User: The target is a carrier domain-containing protein from Gammaproteobacteria.

Target sequence: MNEGQVIELVKEVLVSDLDEITLETELNEDNWDSLAVVTFIALVNEKYDVVFPADKAIMAETVKDLLI

Starting nanobody, numbered sequentially along the chain: QVQLVESGGGVVQPGRSLRLSCAASGSSFRLANMGWYRQAPGKQRELVASIIVVIDRINYADSVKGRFTISRDNSKNTMYLQMNSLKPEDTAVYYCYALYIWYDSSGNLQAERYWGQGTQVTVSS

Predicted starting complex, target first:
Amino acid sequence: MNEGQVIELVKEVLVSDLDEITLETELNEDNWDSLAVVTFIALVNEKYDVVFPADKAIMAETVKDLLI
Amino acid sequence: QVQLVESGGGVVQPGRSLRLSCAASGSSFRLANMGWYRQAPGKQRELVASIIVVIDRINYADSVKGRFTISRDNSKNTMYLQMNSLKPEDTAVYYCYALYIWYDSSGNLQAERYWGQGTQVTVSS
């Protein structure tokens, strides 16, 4: 996945009302809970036919950490 | 250990219907995704229909939209693909899949996708 693809998926998970999502956007306990992580893994699987590493998804602290 | 078993494939004439079933067993893990892929000879597999379980969202490939319907029976742990108005282009091996997510014994989050063995669908006059 490239930067634009990851940003679009994160926008879909965080349900859009953030003004702007960038690679520097913080993923924390307020916006990146277990439901968000599972939804992200599910969306990656549906759209790109891969299983994103669950440990890397849950440990991410910024959107950039999801570029792997 | 998760096992997925497909059934319902066969040979039918164009315009007819088939209903595929996918029975899941052996899992207490959280189901995140499920759905159907198909693969015709010499082609890459393609997503046909999917359910993102956590948000209850269904998606269809454009080529099957309006003709195919995916559904679940939670009481039987079974997923279905109703295939109407079948065309020769729908000829393929159909595979069900399921993505499960769990915390392992060390507390780490794990995700794994499981596949059925496939069932042949042939649409020919």

Model: All the structures and binding outcomes that follow are computed by a model, not measured.

User: The first round changes the binder's V to P at position 54, I to L at 55, L to R at 99 and Q to M at 110. What happens?

Model: The set is predicted to be strongly deleterious, with no reliable binding pose. Binder V54 and I55 originally rest against target T39, and L99 lies among target I41, N45 and V51. Arginine may suit that largely hydrophobic site poorly, but no mutation is isolated. The starting design remains the current lead.

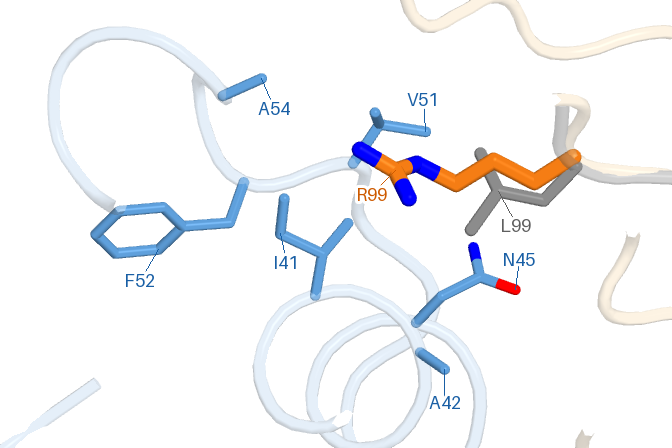
L to R at position 99 near target I41, N45 and V51, with the variant overlaid on the earlier pose (old side chain gray, new orange, target blue). Only one of the repeated predictions is pictured each time, with dashes for its possible hydrogen bonds; the text counts only contacts that most of the models share.

User: What about L to F at position 99 alone?

Model: This too is predicted to be strongly deleterious. The CDR3 ring keeps leucine's partners and adds target A42, but binder Y37 loses its hydrogen bond to target D49, and binder R57 its salt bridge to target E46. The extra bulk may disturb the surrounding fit.

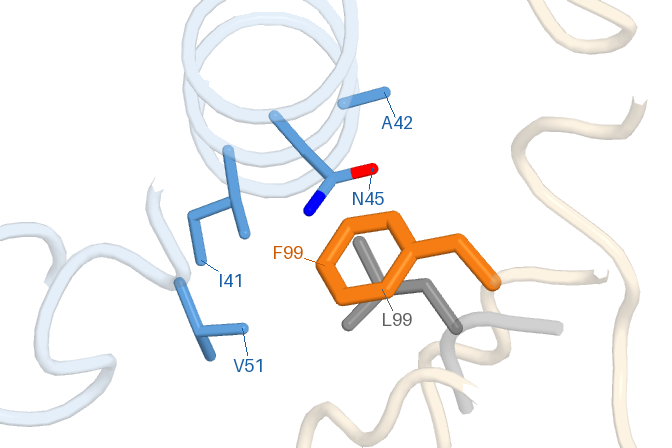
L to F at position 99, with target I41, A42, N45 and V51.

User: And R to I at position 113?

Model: A deleterious effect is predicted. This CDR3 arginine forms a salt bridge with target D49 and a hydrogen bond to its backbone. Isoleucine offers only nonpolar contact with target V51, apparently too little in exchange.

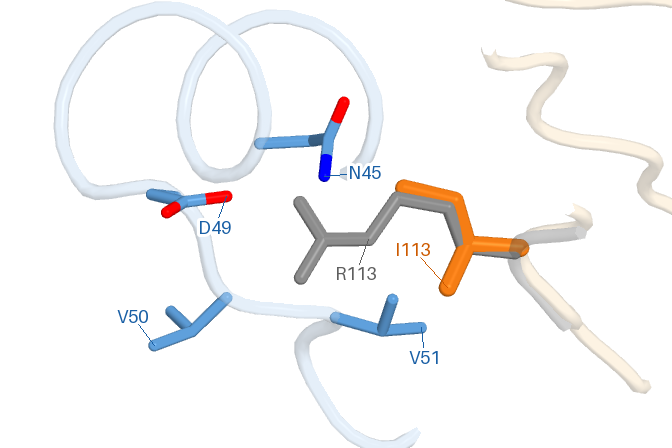
R to I at position 113, with target D49 and V51.

User: How does S to H at position 50 fare?

Model: It is predicted to be deleterious. The CDR2 serine donates a hydrogen bond to target E46, whereas histidine merely leans against it. Binder N59 picks up a bond to that glutamate, but binder I52 loses target L43, suggesting the ring crowds its neighbors.

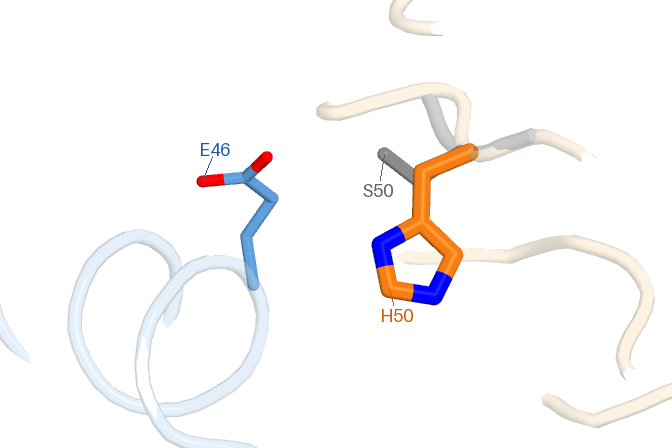
S to H at position 50, beside target E46.

User: What does A to L at position 32 do?

Model: The mutation is predicted to be beneficial and gives the new current lead. In CDR1, alanine only grazes target V38 and A42, while leucine settles against both and reaches target I41. Covering this hydrophobic helix face plausibly outweighs the contacts lost by binder I52 and I101.

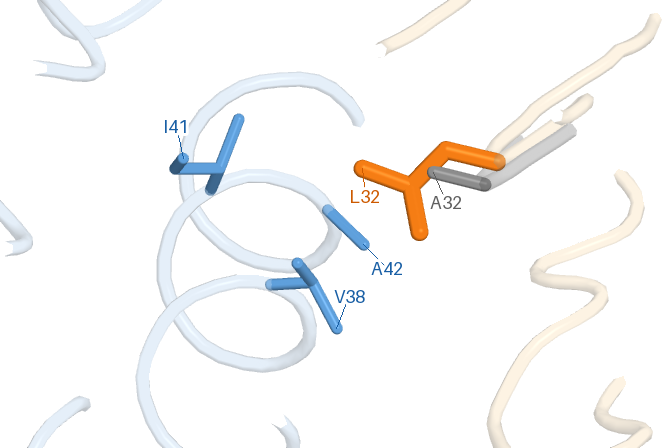
A to L at position 32, with target V38, I41 and A42.

User: Next come L to I at position 32, S to R at 50, R to K at 57 and L to T at 99.

Model: Together they are predicted to be strongly deleterious, and the binder cannot be placed reliably. They alter binder L32 and L99, both in hydrophobic contact with the target, and binder R57, which pairs with target E12. The cause cannot be singled out, and the current lead stands.

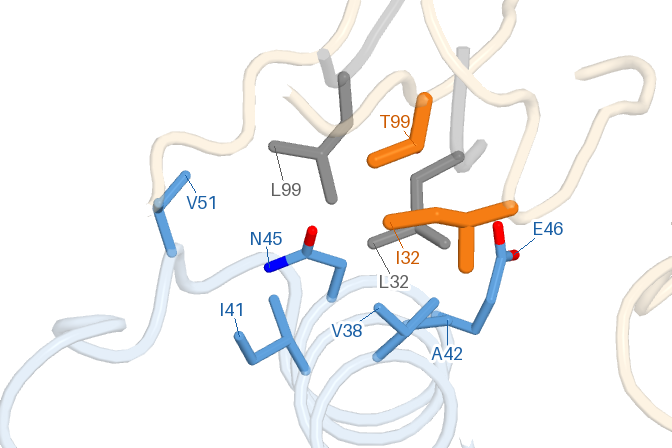
L to I at position 32 and L to T at 99, with target V38, I41, A42 and V51.

User: What about N to K at position 33?

Model: On this lead, it is predicted to be deleterious. The CDR1 asparagine hydrogen-bonds to target N45 and the backbone of target A42. Lysine keeps the former bond and adds a salt bridge to target E46. However, the backbone bond disappears, as does the salt bridge from binder R45 to target D49, which may cancel the gain.

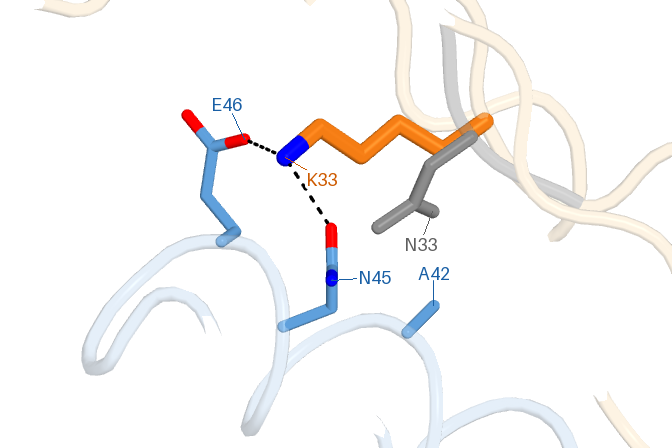
N to K at position 33, with target A42, N45 and E46.

User: Suppose N to K at position 33 comes with I to V at 101, L to F at 109 and R to Q at 113.

Model: That combination is predicted to be beneficial and becomes the current lead. Binder L109 touched target A54, while F109 spreads across target V37, V38, A54 and I58 and makes a backbone hydrogen bond with target D55. Binder K33 now pairs with target D49, as R113 did before. Binder Q113 meets target V51, and V101 makes only light contact. Since lysine alone was unfavorable, its companions evidently matter, though none can take individual credit.

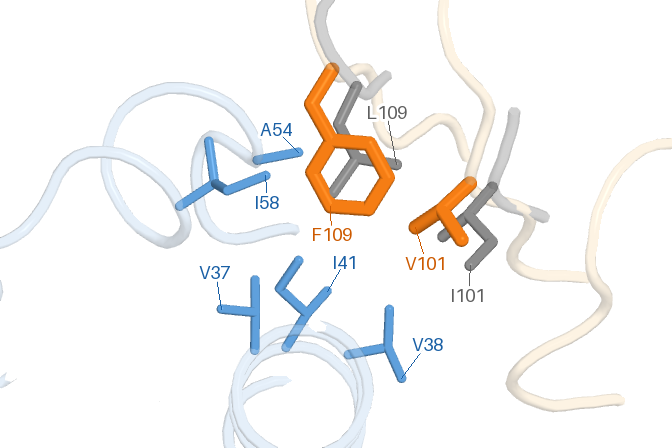
L to F at position 109 and I to V at 101, with target V37, V38, A54 and I58.

User: Now R to N at position 57, Y to D at 97, Y to P at 103 and Q to F at 110?

Model: The group is predicted to be deleterious. Binder position 57 gives up salt bridges to target E12 and E46, 97 its hydrogen bond to target N45, and 103 its contact with target I58. Position 110 stays peripheral, and binder F109 loses its backbone bond. Any of these losses could contribute.

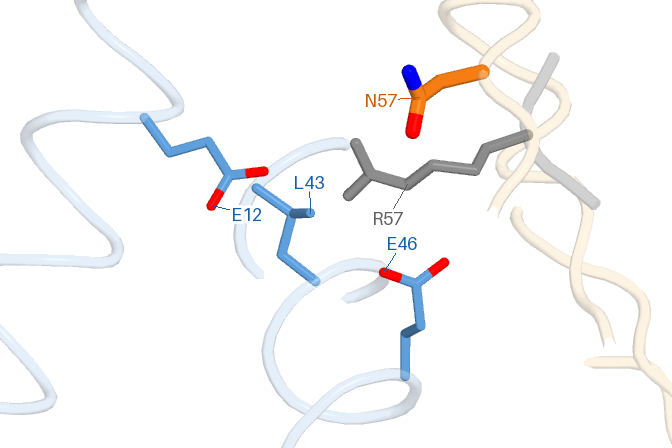
R to N at position 57, with target E12 and E46.

User: How about L to M at position 32?

Model: A strongly deleterious effect is predicted. Methionine keeps target V38 but lets go of target I41, and the backbone bond between binder F109 and target D55 disappears. A flexible, unbranched chain may fit less well here, although the contacts hardly explain so large a drop.

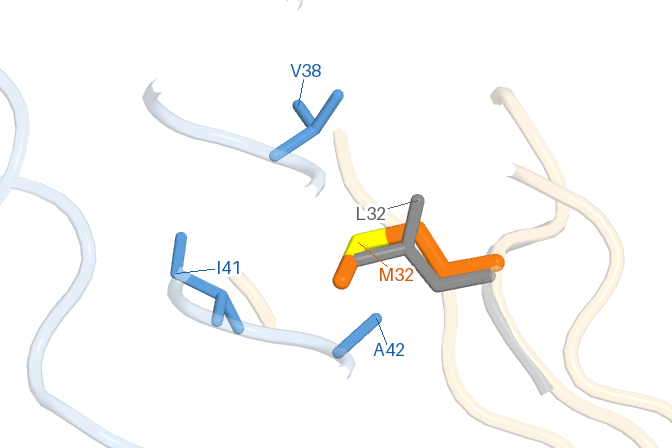
L to M at position 32, with target V38, I41 and A42.

User: What of L to V at position 32, R to Q at 57, N to F at 59 and A to V at 111?

Model: These are predicted to be deleterious together. Binder V111 gains firmer contact with target V51 and A54, and V32 trades target I41 for A42. But binder Q57 lacks the salt bridges to target E12 and E46, and F59 cannot hydrogen-bond to E46 as asparagine did. These polar losses may dominate.

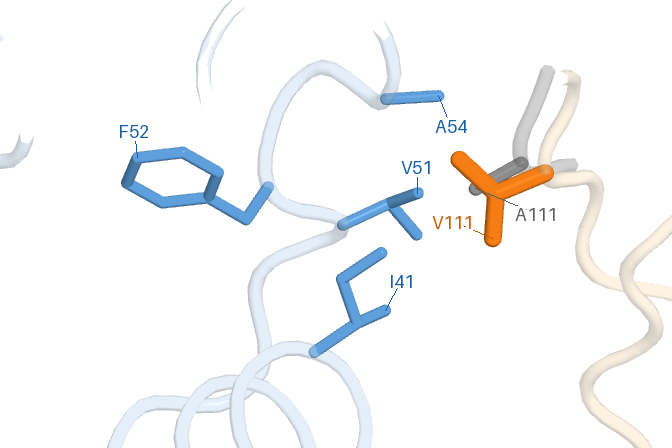
A to V at position 111, with target I41, V51, F52 and A54.

User: And L to I at position 32 by itself?

Model: That is predicted to be neutral, so the current lead keeps leucine. Isoleucine preserves contact with target V38 and I41 and adds A42, while binder K33 replaces R57 in pairing with target E46. The two similarly sized, branched side chains seem interchangeable here.

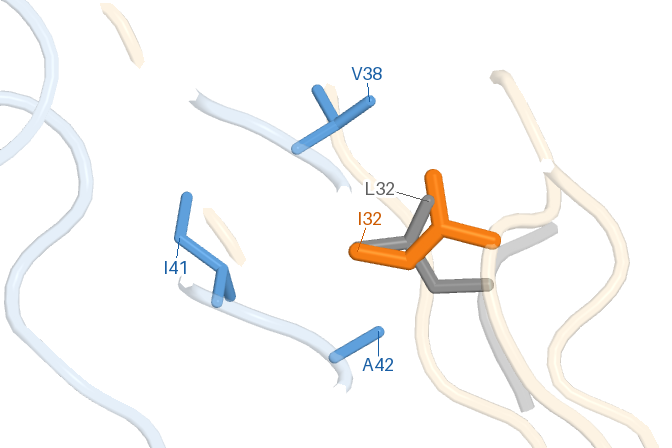
L to I at position 32, with target V38, I41 and A42.

User: This round has L to A at position 32, M to G at 34, I to L at 55 and Y to M at 97.

Model: The set is predicted to be beneficial, and all of it carries into the current lead. Binder L55 sits against target T39 and L43, which isoleucine only brushed, and binder K33 gains a salt bridge to target E46. Meanwhile, binder A32 loses leucine's packing, M97 drops the hydrogen bond to target N45, and position 34 stays off the interface. No single cause is isolated, but a large residue at 32 appears dispensable in this setting.

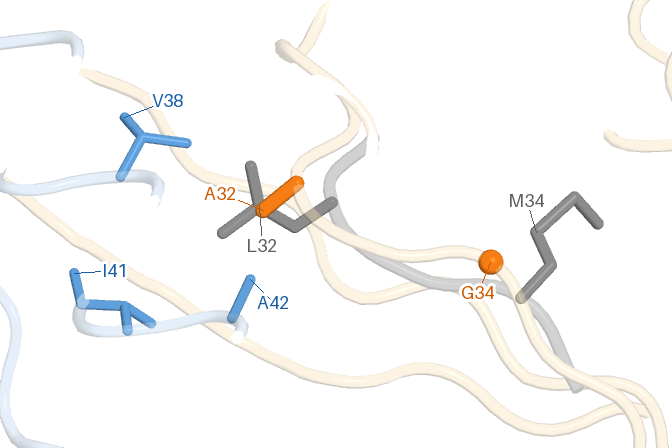
L to A at position 32 and M to G at 34, with target V38, I41 and A42.

User: What follows from R to S at position 30, K to N at 33, M to Y at 97 and F to L at 109?

Model: The result is predicted to be strongly deleterious, and the pose shifts. Binder N33 lacks lysine's bonds to target N45 and E46. Binder L109 keeps target I58 and meets S34, but loses V37, A54 and the D55 backbone bond. Binder S30 leaves the interface, and Y97 touches target V51. Weakening separate anchors together may let the binder slide.

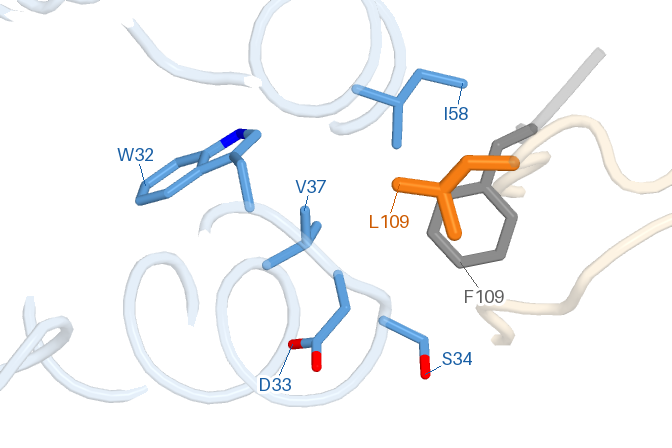
F to L at position 109 near target S34, V37 and I58, with the old binder overlaid on the new pose.

User: What about Y to F at position 103?

Model: It is predicted to be neutral, and tyrosine stays. Either CDR3 ring rests against target I58, so the hydroxyl seems to add little.

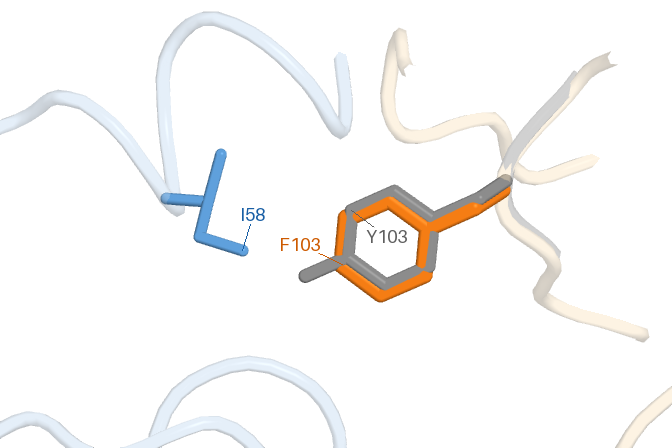
Y to F at position 103, beside target I58.

User: And K to Y at position 33?

Model: The swap is predicted to be strongly deleterious. Tyrosine lies against target A42 and E46 but loses lysine's hydrogen bond to target N45 and salt bridge to E46. Binder N59 also loses its bond to that glutamate. Although binder R57 regains it, ring contact seems a poor substitute at this polar site.

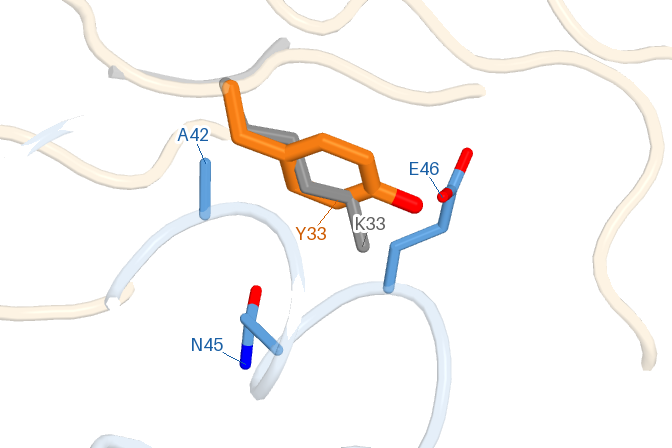
K to Y at position 33, with target A42, N45 and E46.

User: How do R to E at position 30, A to D at 32, K to G at 33 and L to M at 99 fare?

Model: They are predicted to be strongly deleterious, leaving no dependable pose. Glycine removes the side chain that bonded to target N45 and E46, methionine replaces the leucine against target I41 and V51, and new negative charges approach an acidic target. Each is a possible cause.

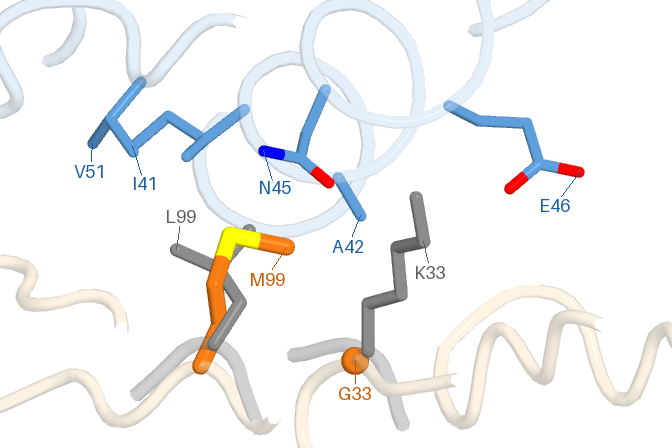
L to M at position 99 and K to G at 33 near target I41, N45, E46 and V51, with the variant overlaid on the earlier pose.

User: What about A to I at position 32, V to N at 54, L to F at 99 and F to M at 109?

Model: This combination is predicted to be strongly deleterious. Binder I32, F99 and M109 all make hydrophobic contacts, and N54 trades target V38 for a hydrogen bond to T39. Yet the backbone bond to target D55 goes, along with the bonds from binder K33 and S50 to target E46. F99 is a suspect, having been unfavorable alone.

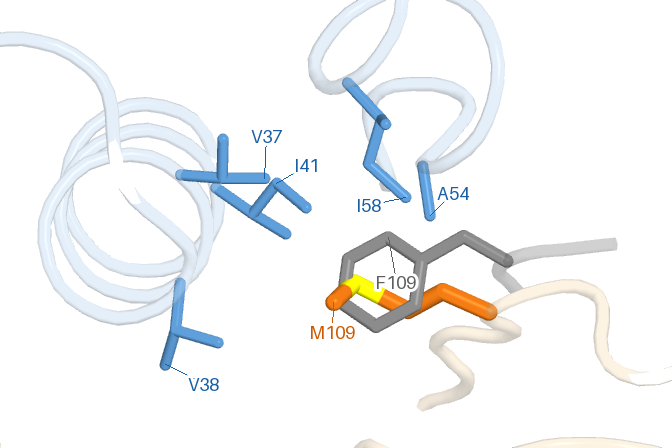
F to M at position 109, with target V37, V38, A54 and I58.

User: Which design is best overall?

Model: It is the lead from round 13, predicted to bind far better than the start, with a confidently modelled interface.

Final sequence: QVQLVESGGGVVQPGRSLRLSCAASGSSFRLAKGGWYRQAPGKQRELVASIIVVLDRINYADSVKGRFTISRDNSKNTMYLQMNSLKPEDTAVYYCMALYVWYDSSGNFQAEQYWGQGTQVTVSS

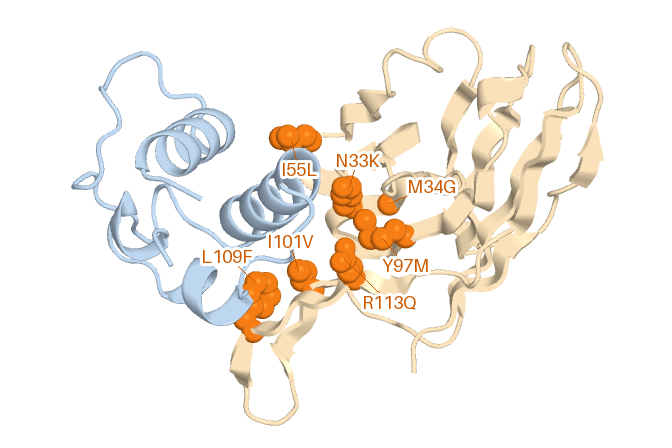
The final complex, with the target pale blue, the binder pale orange and side chains that differ from the start as orange spheres.

User: What does this target want from a binder?

Model: The predictions favor hydrophobic cover for its helices. That means binder L99 against target I41 and V51, F109 across target V37, A54 and I58, and an aromatic ring at 103. Binder I52, V54 and L55 cover the stretch from target L35 to L43, though support for these and F109 comes from contacts or grouped mutations. Position 32 accepts alanine, leucine or isoleucine, depending on its surroundings.

They also favor polar partners nearby: binder K33 for target N45 and E46, S50 and N59 for E46, and R57 for target E12. Lysine at 33 is favored only alongside other changes, including the glutamine at 113 that ends up bonding to target N45.

They disfavor rings at binder positions 33, 50 and 99, methionine at 32, and isoleucine in place of arginine at 113. Added contact is seldom predicted to pay when it costs hydrogen bonds or salt bridges without replacing them.